Design review: a minibinder for Rhodobacterales pyridoxamine 5'-phosphate oxidase

This site on pyridoxamine 5'-phosphate oxidase from Rhodobacterales mixes nonpolar side chains with charges of both signs, spread over helix, strand and loop. A binder has to cover that uneven surface without burying polar groups that lack a partner.

Target sequence: MAKFFKSITDPLRRVVERQRIFFVATAAVGARVNVSPRPTADTLRITGPNEAMYLDMTGSGAETAAHLRADGRMTMMFCSFDEQPMIVRFFGTGRSVLKGTEEFDTLLANYFDGKDLPGSRQIVVMAIEATQSSCGYGVPFFDYIGERPTLRDWSARKGDAGIADYLAEKNLVSQDGLPTGFESVVDALKG

Starting binder: GEEEEKKFYEQLAEFLEELADYTEMTLESRGMSSEAAKKFAEKFIEKFAKEVAKKLEKFLKKHNGKPTEEEYNLFELLLLEEFYEKLPEARK

Here is the predicted structure of the unmutated complex.
């Protein structure tokens, strides 16, 4: 049976901290529901009992940013692939803190040791209203092999100018026509 | 009171039954015979149950016999975490 909490409890935090991947769900009226896989390594931070954030790298989709601007509802989901099955969900609202803003720099300094990643475009900050655990018995066993280097290598080869061009071409509007706000990220990367 | 506390002992018993079922099913899925898996699960859960019953008694006293649903759920989640840590060692 699913168990609900008002915050991130210590055992839930320990499950989350063991994961190598998590999933972000967002939605907005008139758009398809979005589910995005995200790496945990170097990017995810639990910053308080009711707050988590992640450093978001540029990729093919920008649905999360668009949905957070238009709506704000957000779920993070974590699941264990090891000998300790569990599914953990964080429910709440998220917001985009765009690269190039003072707040982005402040969050990076405070929670990421001032260490950015190639191709980063935002920090997504989630205010968590509830958390949930459930059994996870249907989640398969995986052996962790390692982090795939492809996105970071791609981003590093593009450089700031190349990432700015990619964002301007592909990420200013979501697949369903909603604005992302990434115009300011393009400006920051070019300036 | 004691009647309210009885509900939590019943909830713990249900939790332990689920863990016994989980243990048996997991061992069967890993190749253990149904007879061996059942026997192992019964022995393992019996040992675990003795430990956690003492923990529930202490937990209830700490909360004056009236923990909130969320407080009990956290207690149970901590027991689940402990169960997971002990199960791999017991299988060796």
């Amino acid at each position: 049976m699913a168990k609900f909490f008002k915050s991130i409890t210590d055992p839930l935090r320990r499950v989350v901290e063991r994961q190598r991947i998590f999933f972000v769900a967002t939605a907005a009226v008139g758009a398809r529901v979005n589910v995005s896989p995200r790496p945990t390594a170097d990017t995810l931070r639990i910053t308080g009992p009711n707050e988590a954030m992640y450093l978001d790298m540029t990729g093919s989709g920008a649905e999360t940013a668009a949905h957070l601007r238009a709506d704000g509802r957000m779920t993070m989901m974590f699941c264990s692939f090891d000998e300790q099955p569990m599914i953990v969900r964080f429910f709440g609202t998220g917001r985009s803190v765009l690269k190039g803003t003072e707040e982005f720099d402040t969050l990076l300094a405070n929670y990421f040791d001032g260490k950015d990643l190639p191709g980063s475009r935002q920090i997504v900050v989630m205010a968590i209203e509830a958390t949930q655990s459930s059994c996870g018995y249907g989640v398969p066993f995986f052996d962790y092999i390692g982090e795939r280097p492809t996105l970071r290598d791609w981003s590093a080869r593009k450089g700031d100018a190349g990432i700015a061009d990619y964002l301007a071409e592909k990420n200013l509007v979501s697949q369903d026509g909603l604005p992302t706000g990434f115009e300011s990220v393009v400006d920051a990367l070019k300036g | 009171g004691e009647e309210e506390e009885k509900k939590f002992y019943e909830q713990l018993a249900e939790f332990l039954e689920e863990l016994a079922d989980y243990t048996e099913m997991t061992l069967e899925s890993r190749g253990m015979s149904s007879e061996a898996a059942k026997k192992f699960a019964e022995k393992f859960i019996e040992k675990f149950a003795k430990e956690v019953a003492k923990k529930l008694e202490k937990f209830l006293k700490k909360h004056n016999g009236k923990p909130t649903e969320e407080e009990y759920n956290l207690f149970e989640l901590l027991l689940l975490e402990e169960f997971y840590e002990k199960l791999p060692e017991a299988r060796k």

All structures and outcomes here are computed rather than measured, with each change in binding reflecting how a variant's predicted interface is rated.

The starting binder meets the target mainly through helix 3, from E70 to R91. From helix 1, Y22 rests on target P85 and Y137, and R30 forms a salt bridge with target E83. Mutations are always in the binder, and each variant is made from and compared with the baseline, the best design so far.

The first variant is L74R+E76G+L80V. L74 lies against target T9 and P11, E76 pairs with target K3, and L80 grazes target M86. Relative to the baseline, the mutations greatly weaken the predicted association. No reliable bound structure emerges. Added charge beside a proline, a lost salt bridge and a helix-loosening glycine are all plausible causes.

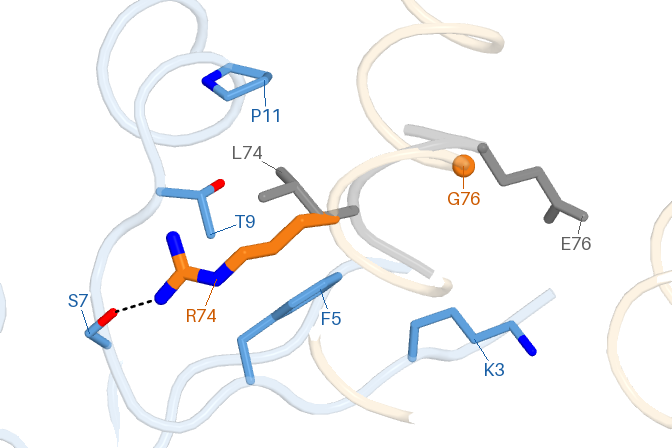
L74R and E76G near target K3, F5, S7, T9 and P11, with old side chains gray, new ones orange and target residues blue. These views use one predicted model apiece and draw its polar contacts as dashes; some don't hold up in repeat predictions, and the text doesn't count them.

L74K+L80V+Y84N changes the same two leucines along with Y84, which covers target Q84 and P85 and hydrogen-bonds to the P85 backbone. The predicted verdict is far worse. The binder again cannot be placed with confidence, perhaps because helix 3 gives up nonpolar contact at two separate points.

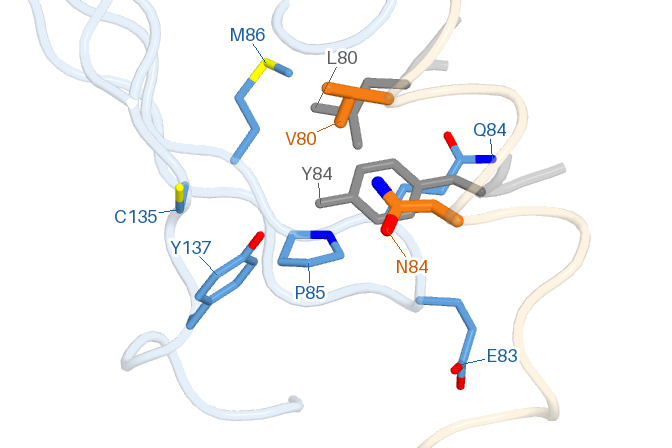
Y84N and L80V with target E83, Q84, P85, M86, C135 and Y137.

Y22F+L79A removes the hydroxyl from the ring on target P85 and Y137 and shortens a leucine with no lasting target contact. Introducing the pair is predicted to raise binding, and it becomes the baseline. F22 keeps the same partners, A79 stays off the interface, and binder R91 gains contact with target F141. A less polar ring may suit this patch, but the two mutations cannot be separated.

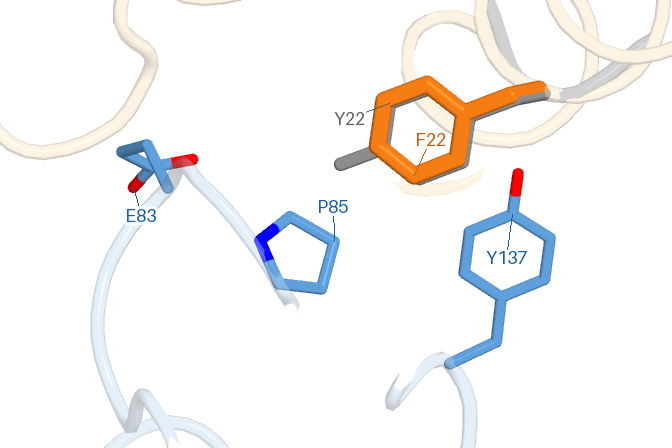
Y22F with target E83, P85 and Y137.

F22Y+Y84N restores that hydroxyl and replaces the ring lying on target Q84 and P85. Modelled binding comes out much weaker than for the baseline. Y22 holds its contacts, whereas N84 reaches only target Q84, losing both packing and the hydrogen bond at P85. That makes Y84N the likelier cause, though it is not tested alone.

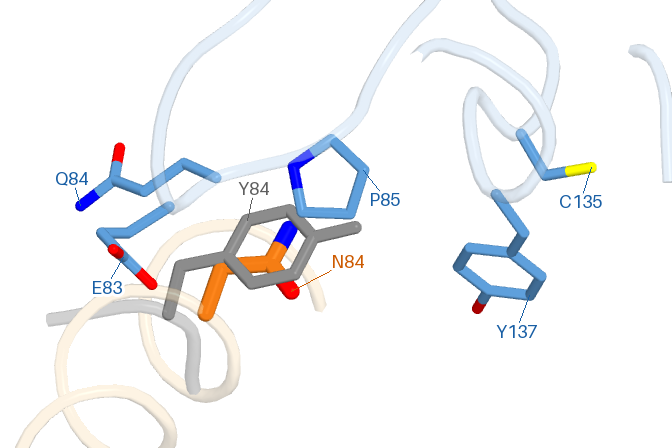
Y84N with target E83, Q84, P85, C135 and Y137.

In A37G+L78Y+R91L, the original A37 is off the interface, L78 touches target P11, and R91 meets target F141 and, in this baseline, pairs with D143. The variant is predicted to perform on par with the baseline and is not kept. Y78 still touches P11, while L91 loses hold of the target. The arginine's contacts may be dispensable, unless another mutation offsets their loss.

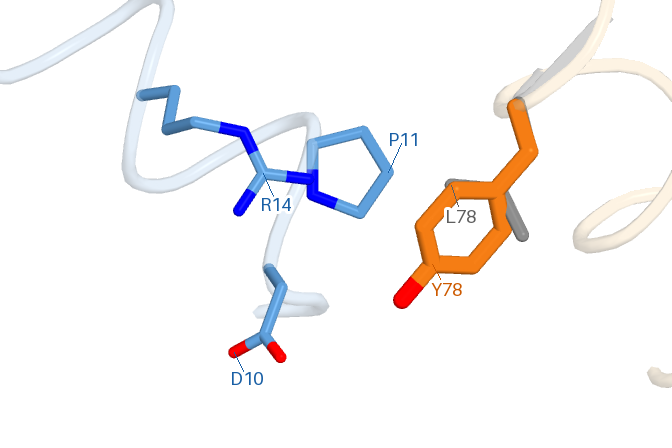
L78Y with target D10, P11 and R14.

E70Q+L77Y alters two residues beside target F5. E70 also contacts target K6 and hydrogen-bonds to its backbone, while L77 also nestles against target P11, L12 and M86. The pair sharply weakens the computed association, leaving no trustworthy pose. Tyrosine may be too long or too polar for the leucine's nonpolar niche, although E70Q could contribute.

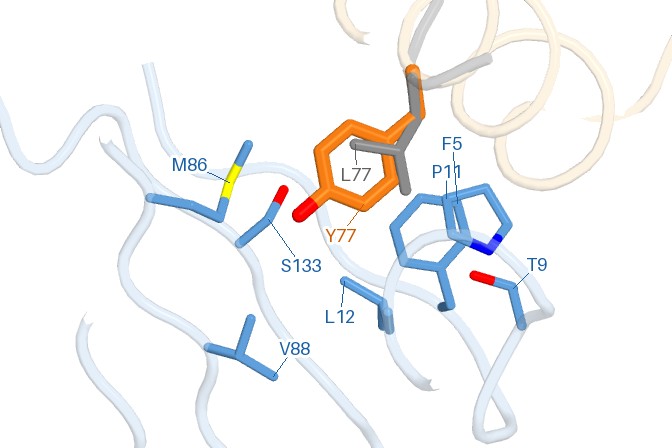
L77Y with target F5, T9, P11, L12, M86, V88 and S133.

S29Q+L78Y+P88I changes the leucine on target P11 and two residues without stable target contacts. The prediction is better, and all three mutations enter the baseline. Q29 stays free, Y78 rests on P11, I88 reaches target E83, and binder R30 picks up target F141. Binder F22 loses target P85, L74 loses target P11, and Y84 loses its backbone hydrogen bond. Replacing a helical proline with a residue that adds contact is an attractive explanation, but it is not isolated.

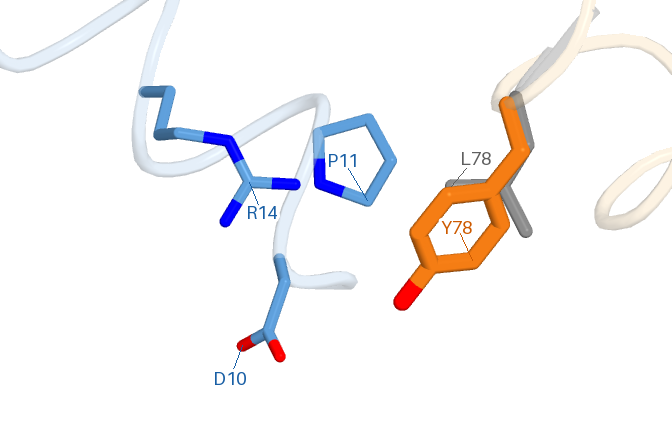
L78Y beside target D10, P11 and R14.

F22S+E70F+L77Y replaces the ring on target Y137, the glutamate on target F5 and K6, and the leucine in the nonpolar niche. These changes are expected to lower binding severely, and no dependable complex is found. L77Y is now common to two large losses, though stripping away the ring or the glutamate's hydrogen bond could also be costly.

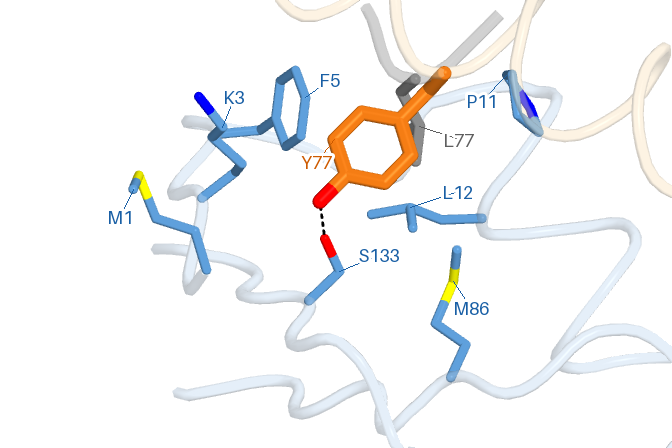
L77Y with target M1, K3, F5, P11, L12, M86 and S133.

L19Y+L74F+L77R exchanges three leucines: L19 brushes target Y137, L74 touches target T9, and L77 fills the niche. Predicted binding comes out far weaker than for the baseline. The binder's placement is uncertain, but forcing arginine's charge among nonpolar side chains is a likely penalty.

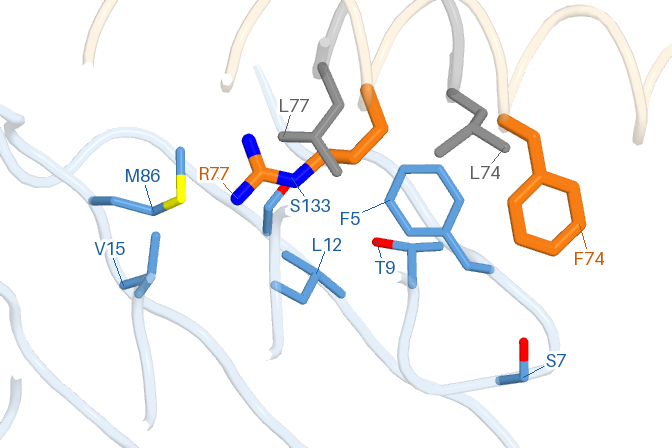
L77R and L74F with target F5, S7, T9, L12, V15, M86 and S133.

E70W+L74N+Y78M runs along helix 3, where the old residues touch target F5 and K6, T9, and P11 respectively. The variant is predicted to perform far worse than the baseline. W70 keeps its packing on K6 but loses F5 and the backbone hydrogen bond. N74 contacts target F5, T9 and P11 and hydrogen-bonds to T9, and binder N73 bonds to the target F4 backbone. M78 stays on P11, which binder E81 leaves. The new polar contacts apparently fail to repay what is lost.

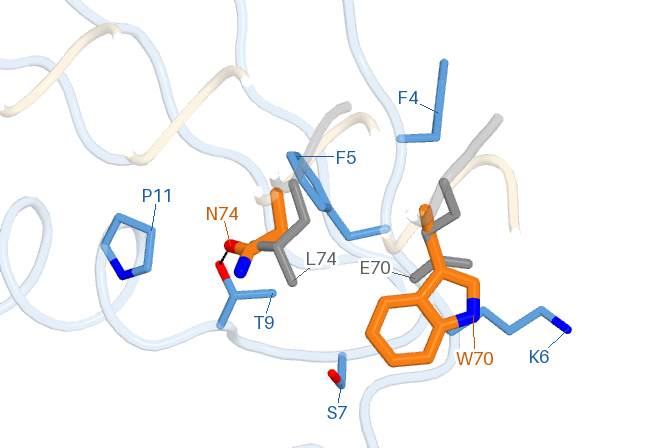
L74N and E70W with target F4, F5, K6, S7, T9 and P11.

R30K+Y78K+Y84F changes the arginine on target E83 and F141, the ring on target P11, and the ring on target Q84 and P85, which now hydrogen-bonds to target Y137. Together they weaken the modelled association. K30 keeps the salt bridge but not F141, K78 hardly reaches P11, and F84 packs without the hydrogen bond. Poorer cover of P11 or the missing hydroxyl may be responsible, even though binder F22 and L74 regain their proline contacts.

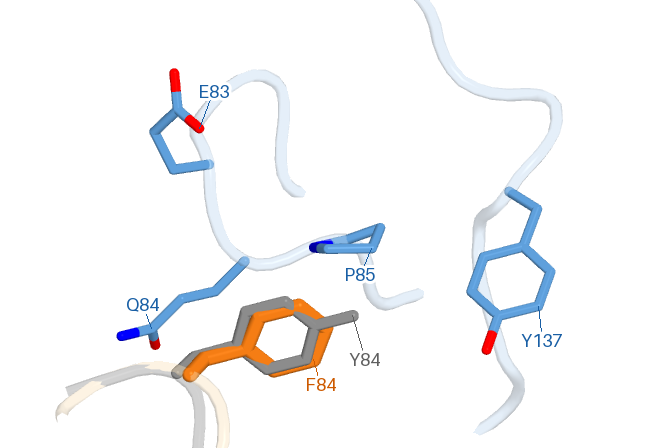
Y84F with target E83, Q84, P85 and Y137.

L16F+R30K+L80K changes the same arginine, the noncontacting L16, and L80, which skims target Q84 and M86. The computed verdict is no real difference, so the baseline stands. F16 stays off the target, K30 pairs with target E83, and K80 only brushes target M86, C135 and Y137. Binder E18 gains a hydrogen bond to Y137 and F22 regains target P85, without evident net benefit.

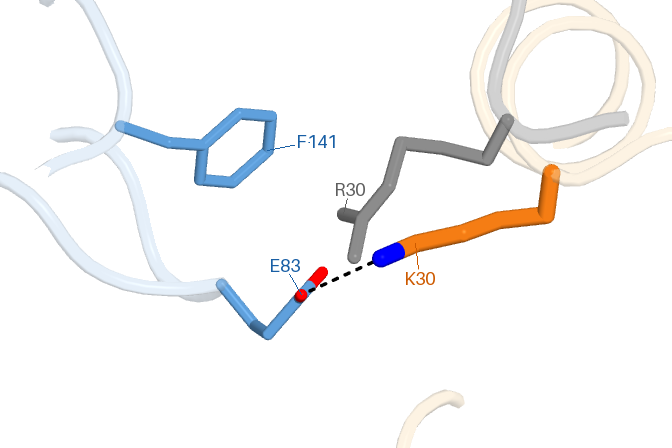
R30K with target E83 and F141.

F22L+Y78L+Y84R removes three rings: F22 on target Y137, Y78 on target P11, and Y84 at target Q84, P85 and Y137. Introducing these mutations is predicted to lower binding. Both leucines keep packing, but R84 leaves P85 and forms a salt bridge with target D82, close to target R18. Binder I88 also loses target E83. Repulsion between the arginines and the lost ring contact may outweigh the new bridge.

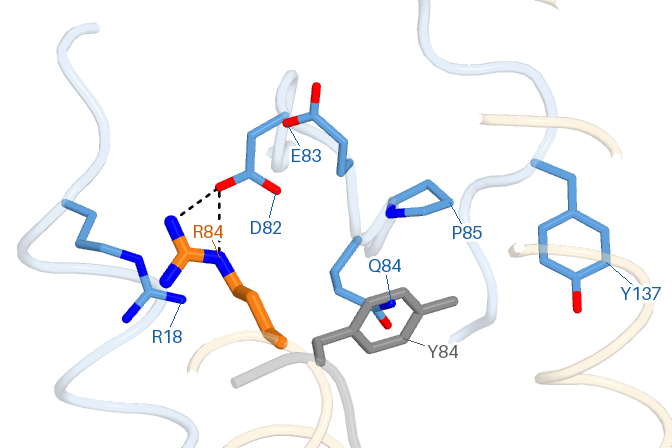
Y84R with target R18, D82, E83, Q84, P85 and Y137.

E28I+L56M changes residues on helices 1 and 2 that make no sustained contact with the target. Predicted binding comes out about equal to the baseline, and the pair is not adopted. Neither new side chain engages the target, which fits the outcome.

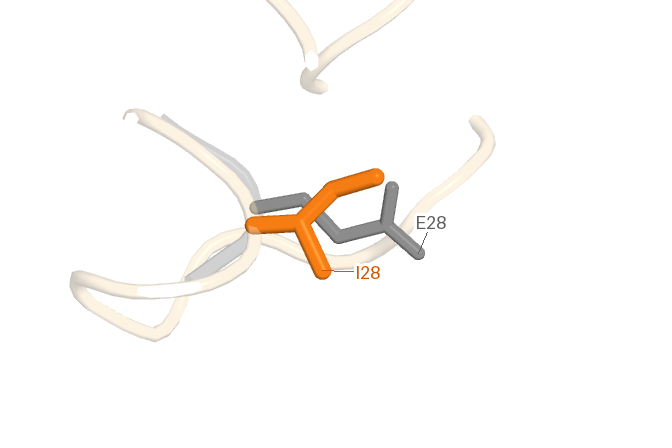
E28I, with no target residue near enough to be drawn.

R30K+K47E+L56M combines a change to the arginine on target E83 and F141 with two at helix 2 positions off the interface. The variant is predicted to perform better than the baseline and replaces it. K30 keeps only the salt bridge, and E47 and M56 stay off the target. Binder E18 hydrogen-bonds to target Y137, F22 returns to target P85, and Y84 recovers its bond to the P85 backbone. A small shift in seating may be involved, but R30K and L56M have each appeared in neutral variants, and the contacts do not reveal which mutation matters.

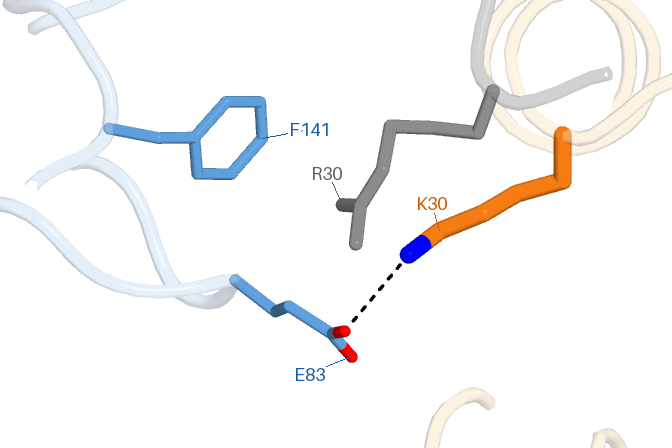
R30K beside target E83 and F141.

F22L+N73W+E76Y alters the ring on target P85 and Y137 and two partners of target K3. N73 hydrogen-bonds to that lysine and also touches target F5, while E76 forms a salt bridge with it. Relative to the baseline, the mutations weaken the predicted association. L22 keeps only Y137, W73 packs without the hydrogen bond, and Y76 makes no lasting contact. Binder L77 also loses target M86, and Y84 its backbone bond. Depriving K3 of its polar partners plausibly explains part of the loss.

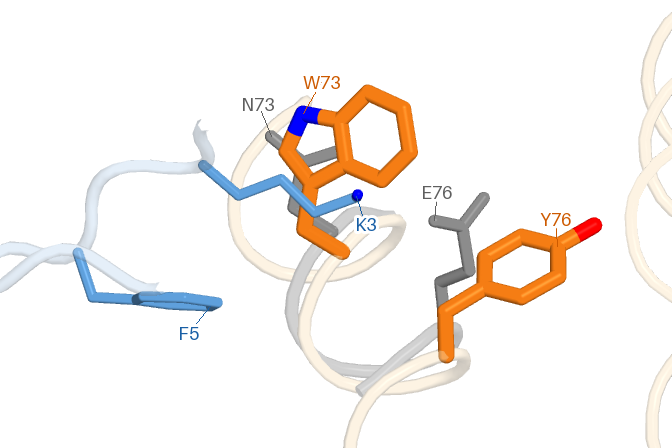
N73W and E76Y with target K3 and F5.

The best design carries Y22F+S29Q+R30K+K47E+L56M+L78Y+L79A+P88I. Its interface is confidently modelled, and it is predicted to bind far better than the starting binder.

Final sequence: GEEEEKKFYEQLAEFLEELADFTEMTLEQKGMSSEAAKKFAEKFIEEFAKEVAKKMEKFLKKHNGKPTEEEYNLFELYALEEFYEKLIEARK

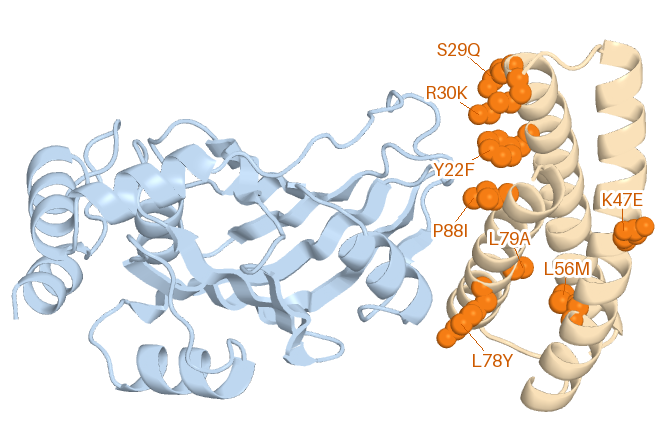
The final complex, with the target pale blue, the binder pale orange and side chains that differ from the start as orange spheres.

The predictions favor a binder helix that spans two patches, although every preference is inferred from mutations made in groups. At one patch, they favor leucine at binder position 77 against target F5, P11, L12 and M86, flanked by L74 on target T9 and tyrosine or leucine at 78 on P11. At the other, they favor tyrosine at 84, covering target Q84 and P85 with a hydrogen bond to the P85 backbone, supported by phenylalanine at 22 on target P85 and Y137 and isoleucine at 88 on target E83 and Q84.

Around these patches, the favored design matches polar groups: binder E70 with the target K6 backbone, N73 and E76 with target K3, E81 with target R14, E18 with target Y137, and a positive residue at 30 with target E83. Binder R91 also pairs with E83 but appears more replaceable. The predictions disfavor variants that put tyrosine or arginine at 77, place charged or polar residues at 74, or replace Y84, E70 or E76, even when the new side chains form contacts of their own.